Scientist: What surface does this minibinder cover on its target, a transcriptional regulator?

Target: MKPQTMEAATAARKLGIHLPAAPEEFRDRDISRTELDELTANPPEWLRTLRADGPHPRDVVSRKLGVSNSGLARGGVTEALTTAEIKALLVSTPQWLVVERATQAAVRAENARVKRRDADRAARARD

Starting binder: PNYYGVPESELRAFVRELEERFPWAAEYFSSEELLRATVSALKHLGSLRAAKASAIDMLEAYAQ

Here is the predicted structure of the unmutated complex.
């Protein structure tokens, strides 16, 4: 019987870690669902350290900075960043980051307005 | 002293408000780092209201 497995890249994405920074014995094989669950429940030191310090994958970086993946690229951030590097950007607040955060805030505000409008329309339609 | 027309005491009062609103933030940012981020946002946005909103948004995004 074959256990359910996934590629290491998929497991890394689910764990929120940058695959190239993970140990070789994680990177170089398929990962079972059982092993993923065990890593999630009882993270070993390498996983705890990687989650705390990075380097972080770009989707984590963009979320922490409050920008889109496109905005991250426009800001010239093409690599995984450590927690210290993310913090340095947040503290220095460069102009590109200000612009991209404002862009994402506007997108989120418009999405929220549309969602509220659609919910209101649905509620009134049930009258 | 002041920063871009805003007294430092006012900015530090805002930093204290941030730390009260987001008590977890002390684990990740010093008061001086929050001050620097607020001052930098003030420089780039040109208004205290916008700088305060930017600092709040930064902490909210970081928590996610």
């Amino acid at each position: 019987m074959k256990p359910q497995t996934m590629e290491a890249a998929t497991a890394a994405r689910k764990l929120g870690i940058h695959l190239p920074a993970a140990p070789e014995e994680f990177r170089d094989r398929d990962i079972s669902r059982t092993e993923l669950d065990e890593l999630t429940a009882n993270p070993p030191e390498w996983l705890r350290t990687l989650r705390a310090d990075g380097p972080h994958p770009r989707d984590v970086v963009s979320r922490k900075l409050g920008v889109s993946n496109s905005g991250l690229a426009r800001g010239g951030v093409t690599e995984a960043l450590t927690t210290a590097e993310i913090k340095a950007l947040l503290v220095s607040t460069p102009q590109w980051l200000v612009v991209e955060r404002a862009t994402q805030a506007a997108v989120r505000a418009e999405n929220a307005r549309v969602k509220r409008r659609d919910a209101d329309r649905a509620a009134r339609a049930r009258d | 002293p002041n920063y871009y027309g805003v007294p430092e005491s006012e900015l530090r009062a805002f930093v204290r408000e941030l730390e009260e609103r987001f008590p977890w933030a002390a684990e990740y940012f010093s008061s001086e780092e929050l001050l620097r981020a607020t001052v930098s946002a003030l420089k780039h946005l040109g208004s205290l209201r916008a700088a305060k909103a930017s600092a709040i948004d930064m902490l909210e995004a970081y928590a996610q």

Colleague: A mostly helical patch, where the target's hydrophobic L90, V91 and V98 lie among its basic R63, K64, K87, R101 and R108. All structures and binding effects here come from computation, not measurement. Each variant is compared with the reference, the best design so far.

Scientist: Good or bad for binding: M58V?

Colleague: Bad, by prediction. M58, in binder helix 4, rests against target L90 and R101. Valine yields no reliable pose, perhaps because it is shorter and suits helices less well.

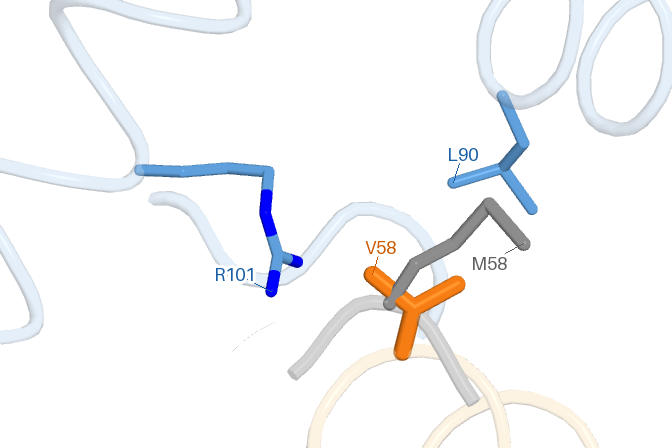
M58V beside target L90 and R101, with the old side chain gray, the new orange and target residues blue. These views use one predicted model apiece and draw its polar contacts as dashes; the discussion ignores those that don't recur across predictions.

Scientist: Does D57P/Y62T weaken the interaction?

Colleague: Yes, it is predicted to. In binder helix 4, D57 forms a salt bridge with target R108, while Y62 contacts target K64 and L90. The variant cannot be placed confidently. Proline may distort the helix and threonine offers less surface, but their effects aren't separated.

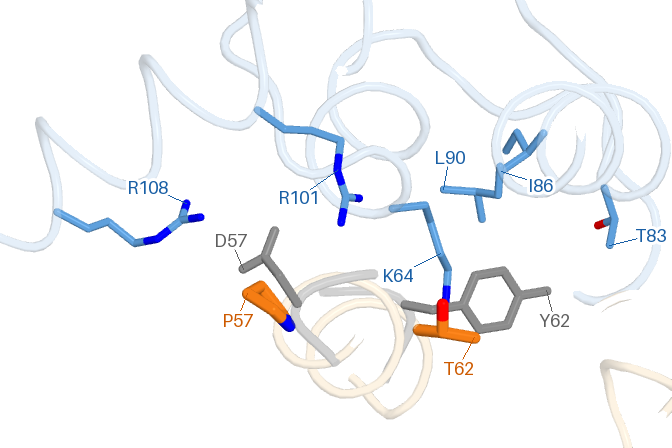
D57P/Y62T laid onto the reference pose, near target K64, L90 and R108.

Scientist: How does binding shift, if at all, with E33T/A61D?

Colleague: It shifts downward in the model. E33, in binder helix 3, pairs with target K87 and touches V91; A61, in helix 4, grazes target R63, K64 and G66. Threonine cannot keep that charge pair, though with two changes and an uncertain pose, the cause stays open.

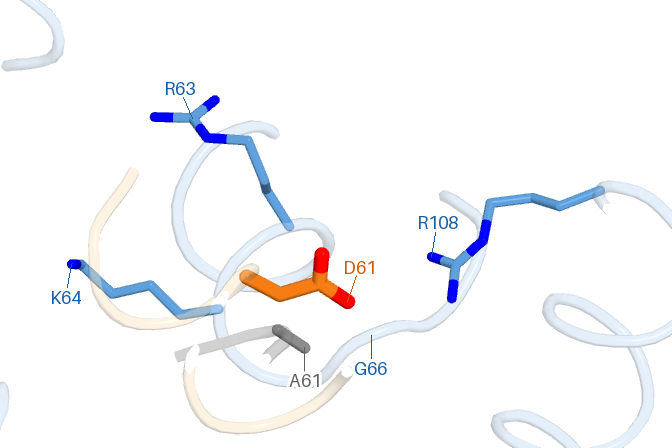
A61D near target R63, K64, G66 and R108.

Scientist: Is it true that Y62F would leave binding unaffected?

Colleague: No, predicted binding rises, and this becomes the reference. The backbone hydrogen bond with target K64 survives, while the ring's packing moves from target K64 and L90 to I86, K87 and L90. Shedding the hydroxyl probably suits those hydrophobic surroundings. Elsewhere, binder S40 gains a hydrogen bond to target T93, and binder H44 loses one to target Q95.

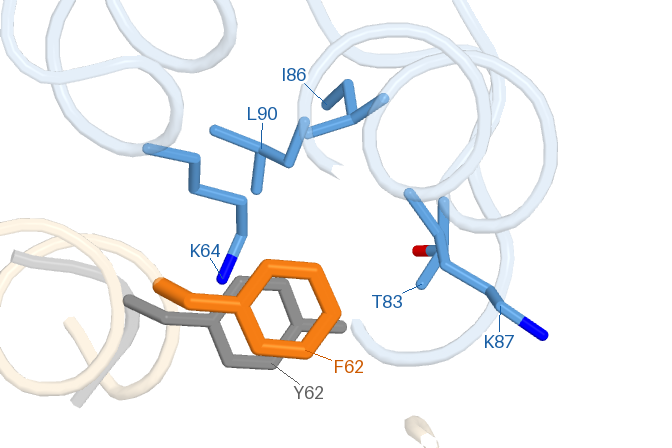
Y62F among target K64, I86, K87 and L90.

Scientist: What would you expect from A61F?

Colleague: Expect stronger binding, so it carries forward. Where alanine hardly reaches the target, phenylalanine lies against target G66 and R108, plausibly covering unused surface. Binder F62 also gains a hydrogen bond between its backbone and target K64's, although binder S40 and Q64 lose hydrogen bonds.

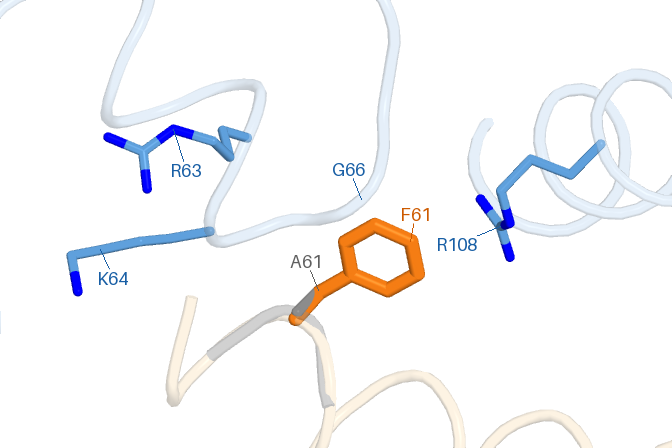
A61F near target G66 and R108.

Scientist: Is M58Q/F61W likely to strengthen binding?

Colleague: No, it is predicted to weaken it greatly. Binder Q58 keeps methionine's contact with target L90 and adds a hydrogen bond to R101. Binder W61 trades target R108 for K64, and F62 loses target T83. A polar group beside leucine, an oversized ring, or both may outweigh the new bond.

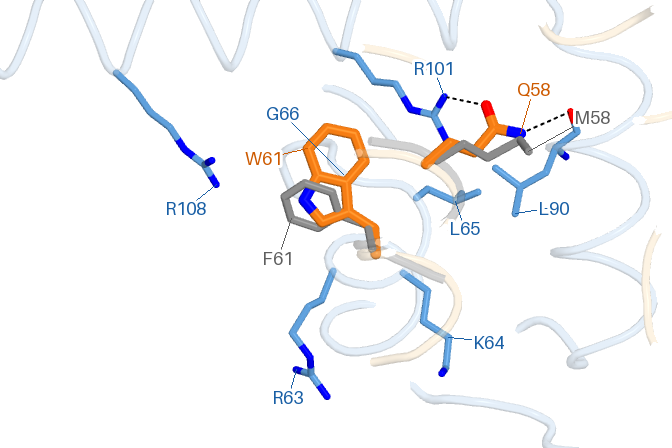
M58Q/F61W with target K64, G66, L90, R101 and R108.

Scientist: Is F29V good or bad for binding?

Colleague: Very bad, in the prediction. F29 reaches from a binder loop to target K87 and V91. Valine probably cannot fill the ring's space, though there is no dependable pose to confirm that.

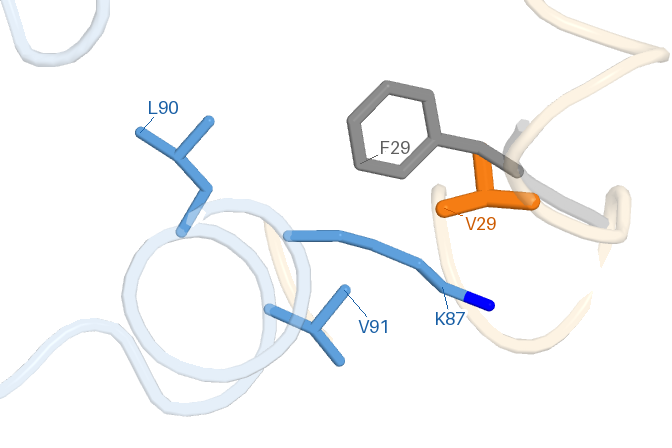
F29V laid onto the reference pose, beside target K87, L90 and V91.

Scientist: Does F62Q weaken the interaction?

Colleague: Yes, the modelled interaction weakens sharply. Binder F62 nestles against target T83, I86 and L90. Glutamine leaves the pose unresolved, and its polar amide is presumably a poor match for this largely hydrophobic spot.

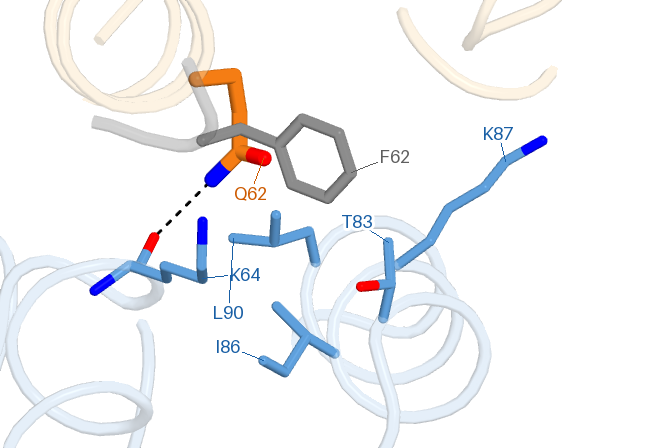
F62Q near target T83, I86 and L90.

Scientist: Can you tell me how binding shifts with E33I?

Colleague: Far downward, by prediction, with no trustworthy pose. Isoleucine might still touch target V91, but it cannot replace glutamate's salt bridge to target K87, which suggests that the charge matters.

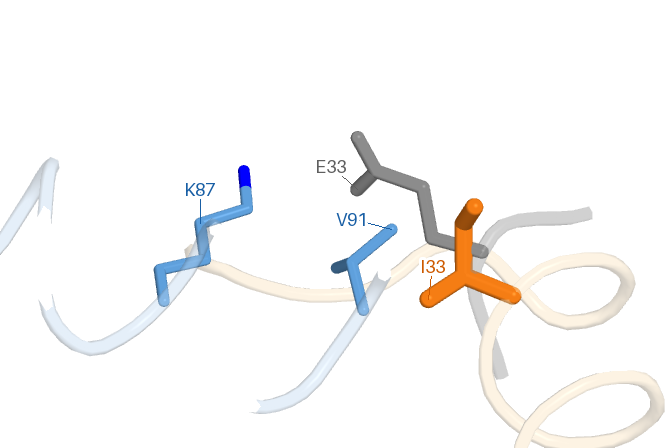
E33I beside target K87 and V91.

Scientist: Would S40N/A41L leave binding unaffected?

Colleague: No, predicted binding rises greatly, making this the reference. Both positions are in binder helix 3. S40 hydrogen-bonds to the target backbone at T93; N40 instead bonds to it at V91 and S92, still touching T93. L41 settles against target T93, which alanine only brushes. Binder E33 and H44 add packing on target K87 and T93, respectively. The helix seems to fit more closely, but neither change can be credited alone.

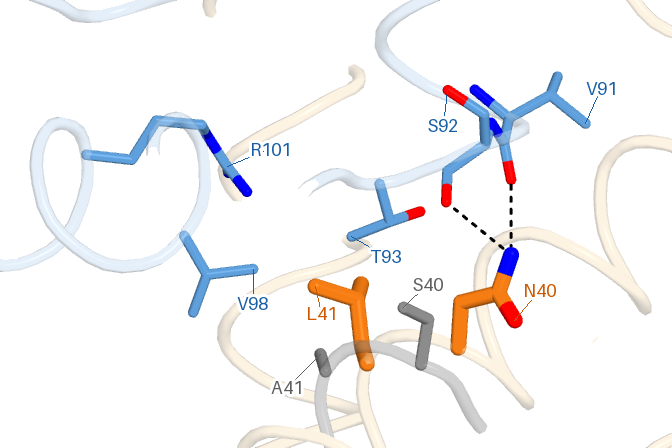
S40N/A41L with target V91, S92 and T93.

Scientist: What should I expect with F62W?

Colleague: Expect weaker binding. Tryptophan keeps phenylalanine's contacts with target T83, I86 and L90 and adds K87. However, the backbone-to-backbone bond with target K64 goes, and binder Y28 loses target T83. The larger ring may nudge its neighbors out of place.

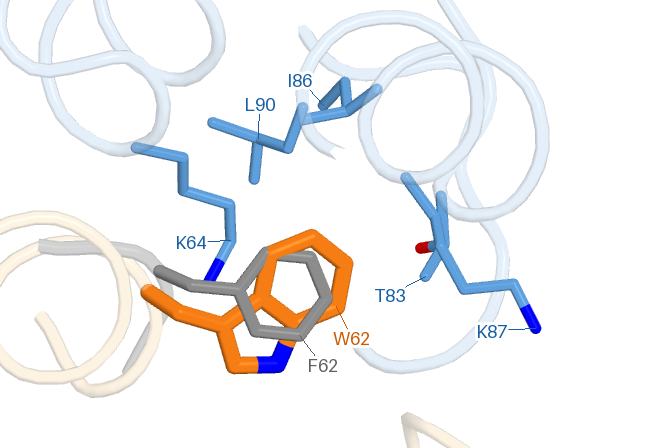
F62W among target K64, T83, I86, K87 and L90.

Scientist: Is H44S likely to strengthen binding?

Colleague: No, it is predicted to be neutral, so H44 stays. From binder helix 3, histidine hydrogen-bonds to target Q95 and the T93 backbone, and also touches V98. Serine keeps only the V98 contact. Those bonds may add little, perhaps because water can replace them.

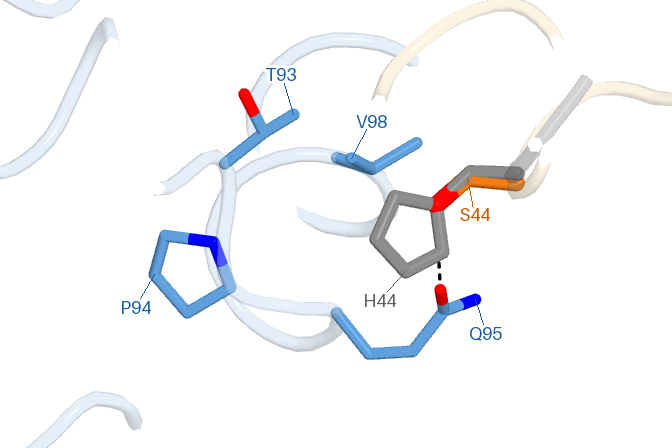
H44S near target T93, Q95 and V98.

Scientist: Good or bad for binding: E33W?

Colleague: Very bad, as modelled. Tryptophan spreads over target K87, L90 and V91 but gives up the salt bridge. Binder F29 also loses target V91, and binder N40 its bond to target S92. Extra hydrophobic contact apparently doesn't compensate.

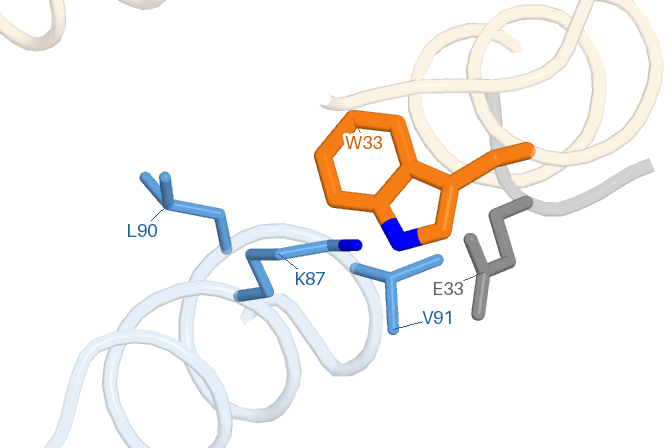
E33W beside target K87, L90 and V91.

Scientist: Does F29M/H44Y weaken the interaction?

Colleague: Yes, severely, according to the prediction. Binder M29 keeps phenylalanine's partners and adds target L90, while binder Y44 touches target Q95 and V98 without histidine's hydrogen bonds. Binder E33 stops packing against target K87. Since serine is tolerated at 44, the missing bonds alone seem insufficient; tyrosine's bulk or the loss of F29's ring could matter.

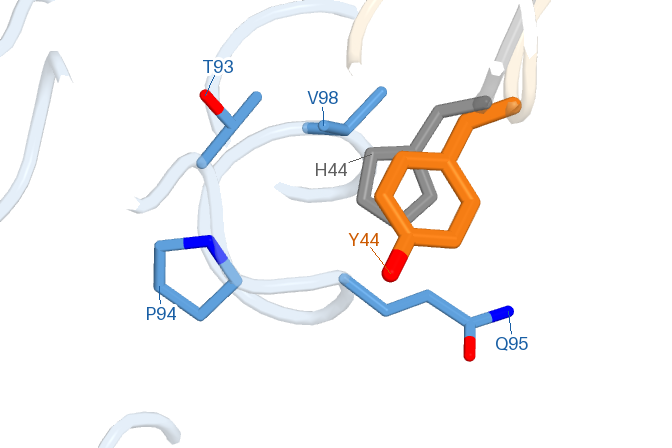
H44Y near target T93, Q95 and V98.

Scientist: How does binding shift, if at all, with F61R?

Colleague: Computed binding hardly shifts, and F61 stays. Arginine covers the same target residues, G66 and R108, though it brings a positive charge near R108 and binder F62 loses its backbone-to-backbone bond with target K64. Reaching this surface may count more than being aromatic.

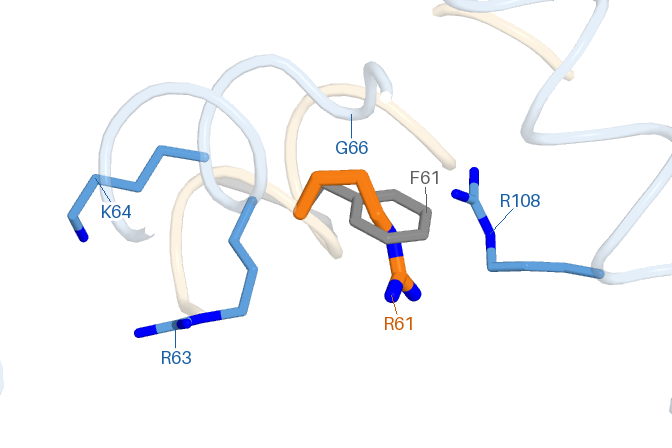
F61R near target K64, G66 and R108.

Scientist: Is it true that F29V/L41A would leave binding unaffected?

Colleague: No, predicted binding drops steeply, and no convincing pose emerges. Both changes shorten binder side chains, F29 against target K87 and V91, and L41 against target T93. F29V alone is already very costly on an earlier reference, so this says little about L41.

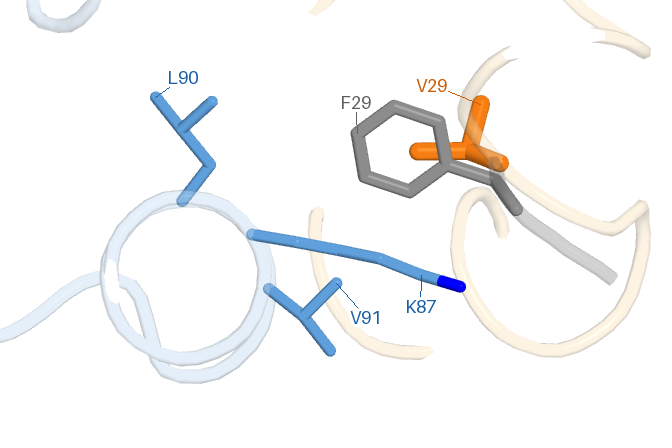
F29V beside target K87, L90 and V91.

Scientist: What would you expect from Y28T/E33K?

Colleague: Expect much weaker binding. Y28, in binder helix 2, touches target T83 and makes a backbone hydrogen bond with K87; threonine only skims K87. Binder K33 keeps target V91 but loses the salt bridge, and may repel target K87. Other contacts rearrange, with binder W24 now meeting K87. Either change could contribute to the drop.

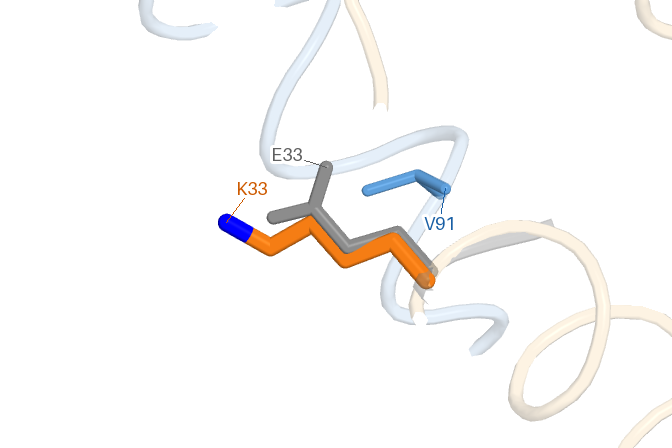
E33K beside target V91, with the reference binder laid onto the new pose.

Scientist: Which design comes out best overall?

Colleague: The one carrying S40N/A41L/A61F/Y62F, which has a confidently modelled interface and is predicted to bind far better than the start.

Its sequence: PNYYGVPESELRAFVRELEERFPWAAEYFSSEELLRATVNLLKHLGSLRAAKASAIDMLEFFAQ

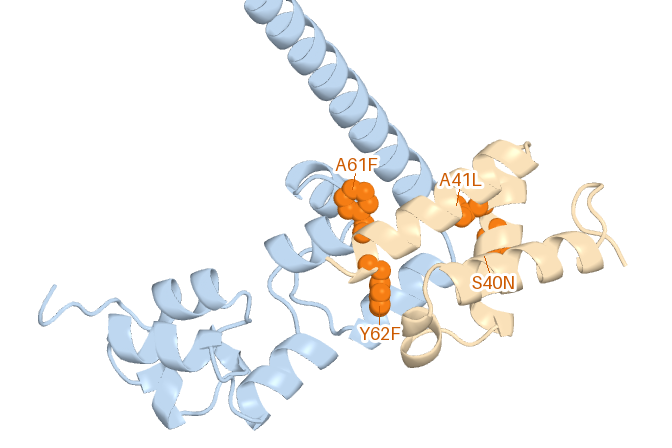
The whole final complex, with the target pale blue, the binder pale orange and the S40N/A41L/A61F/Y62F side chains as orange spheres.

Scientist: So what does this target want from a binder?

Colleague: The predictions favor closely fitted packing, backed by a charge pair. In binder helix 4, that means phenylalanine at 62 against target I86 and L90, methionine at 58 beside it, and phenylalanine or arginine at 61 reaching target G66 and R108. Around target K87 and V91, they favor the binder's F29 ring and acidic E33. Along target V91 to T93, they favor binder N40 and L41 together, supplying hydrogen bonds to the backbone and packing. Binder position 44 accepts histidine or serine.

They disfavor valine at binder 29 or 58, removing the acid at 33, and making 62 more polar or bulkier. Added contacts aren't enough if they unsettle those nearby.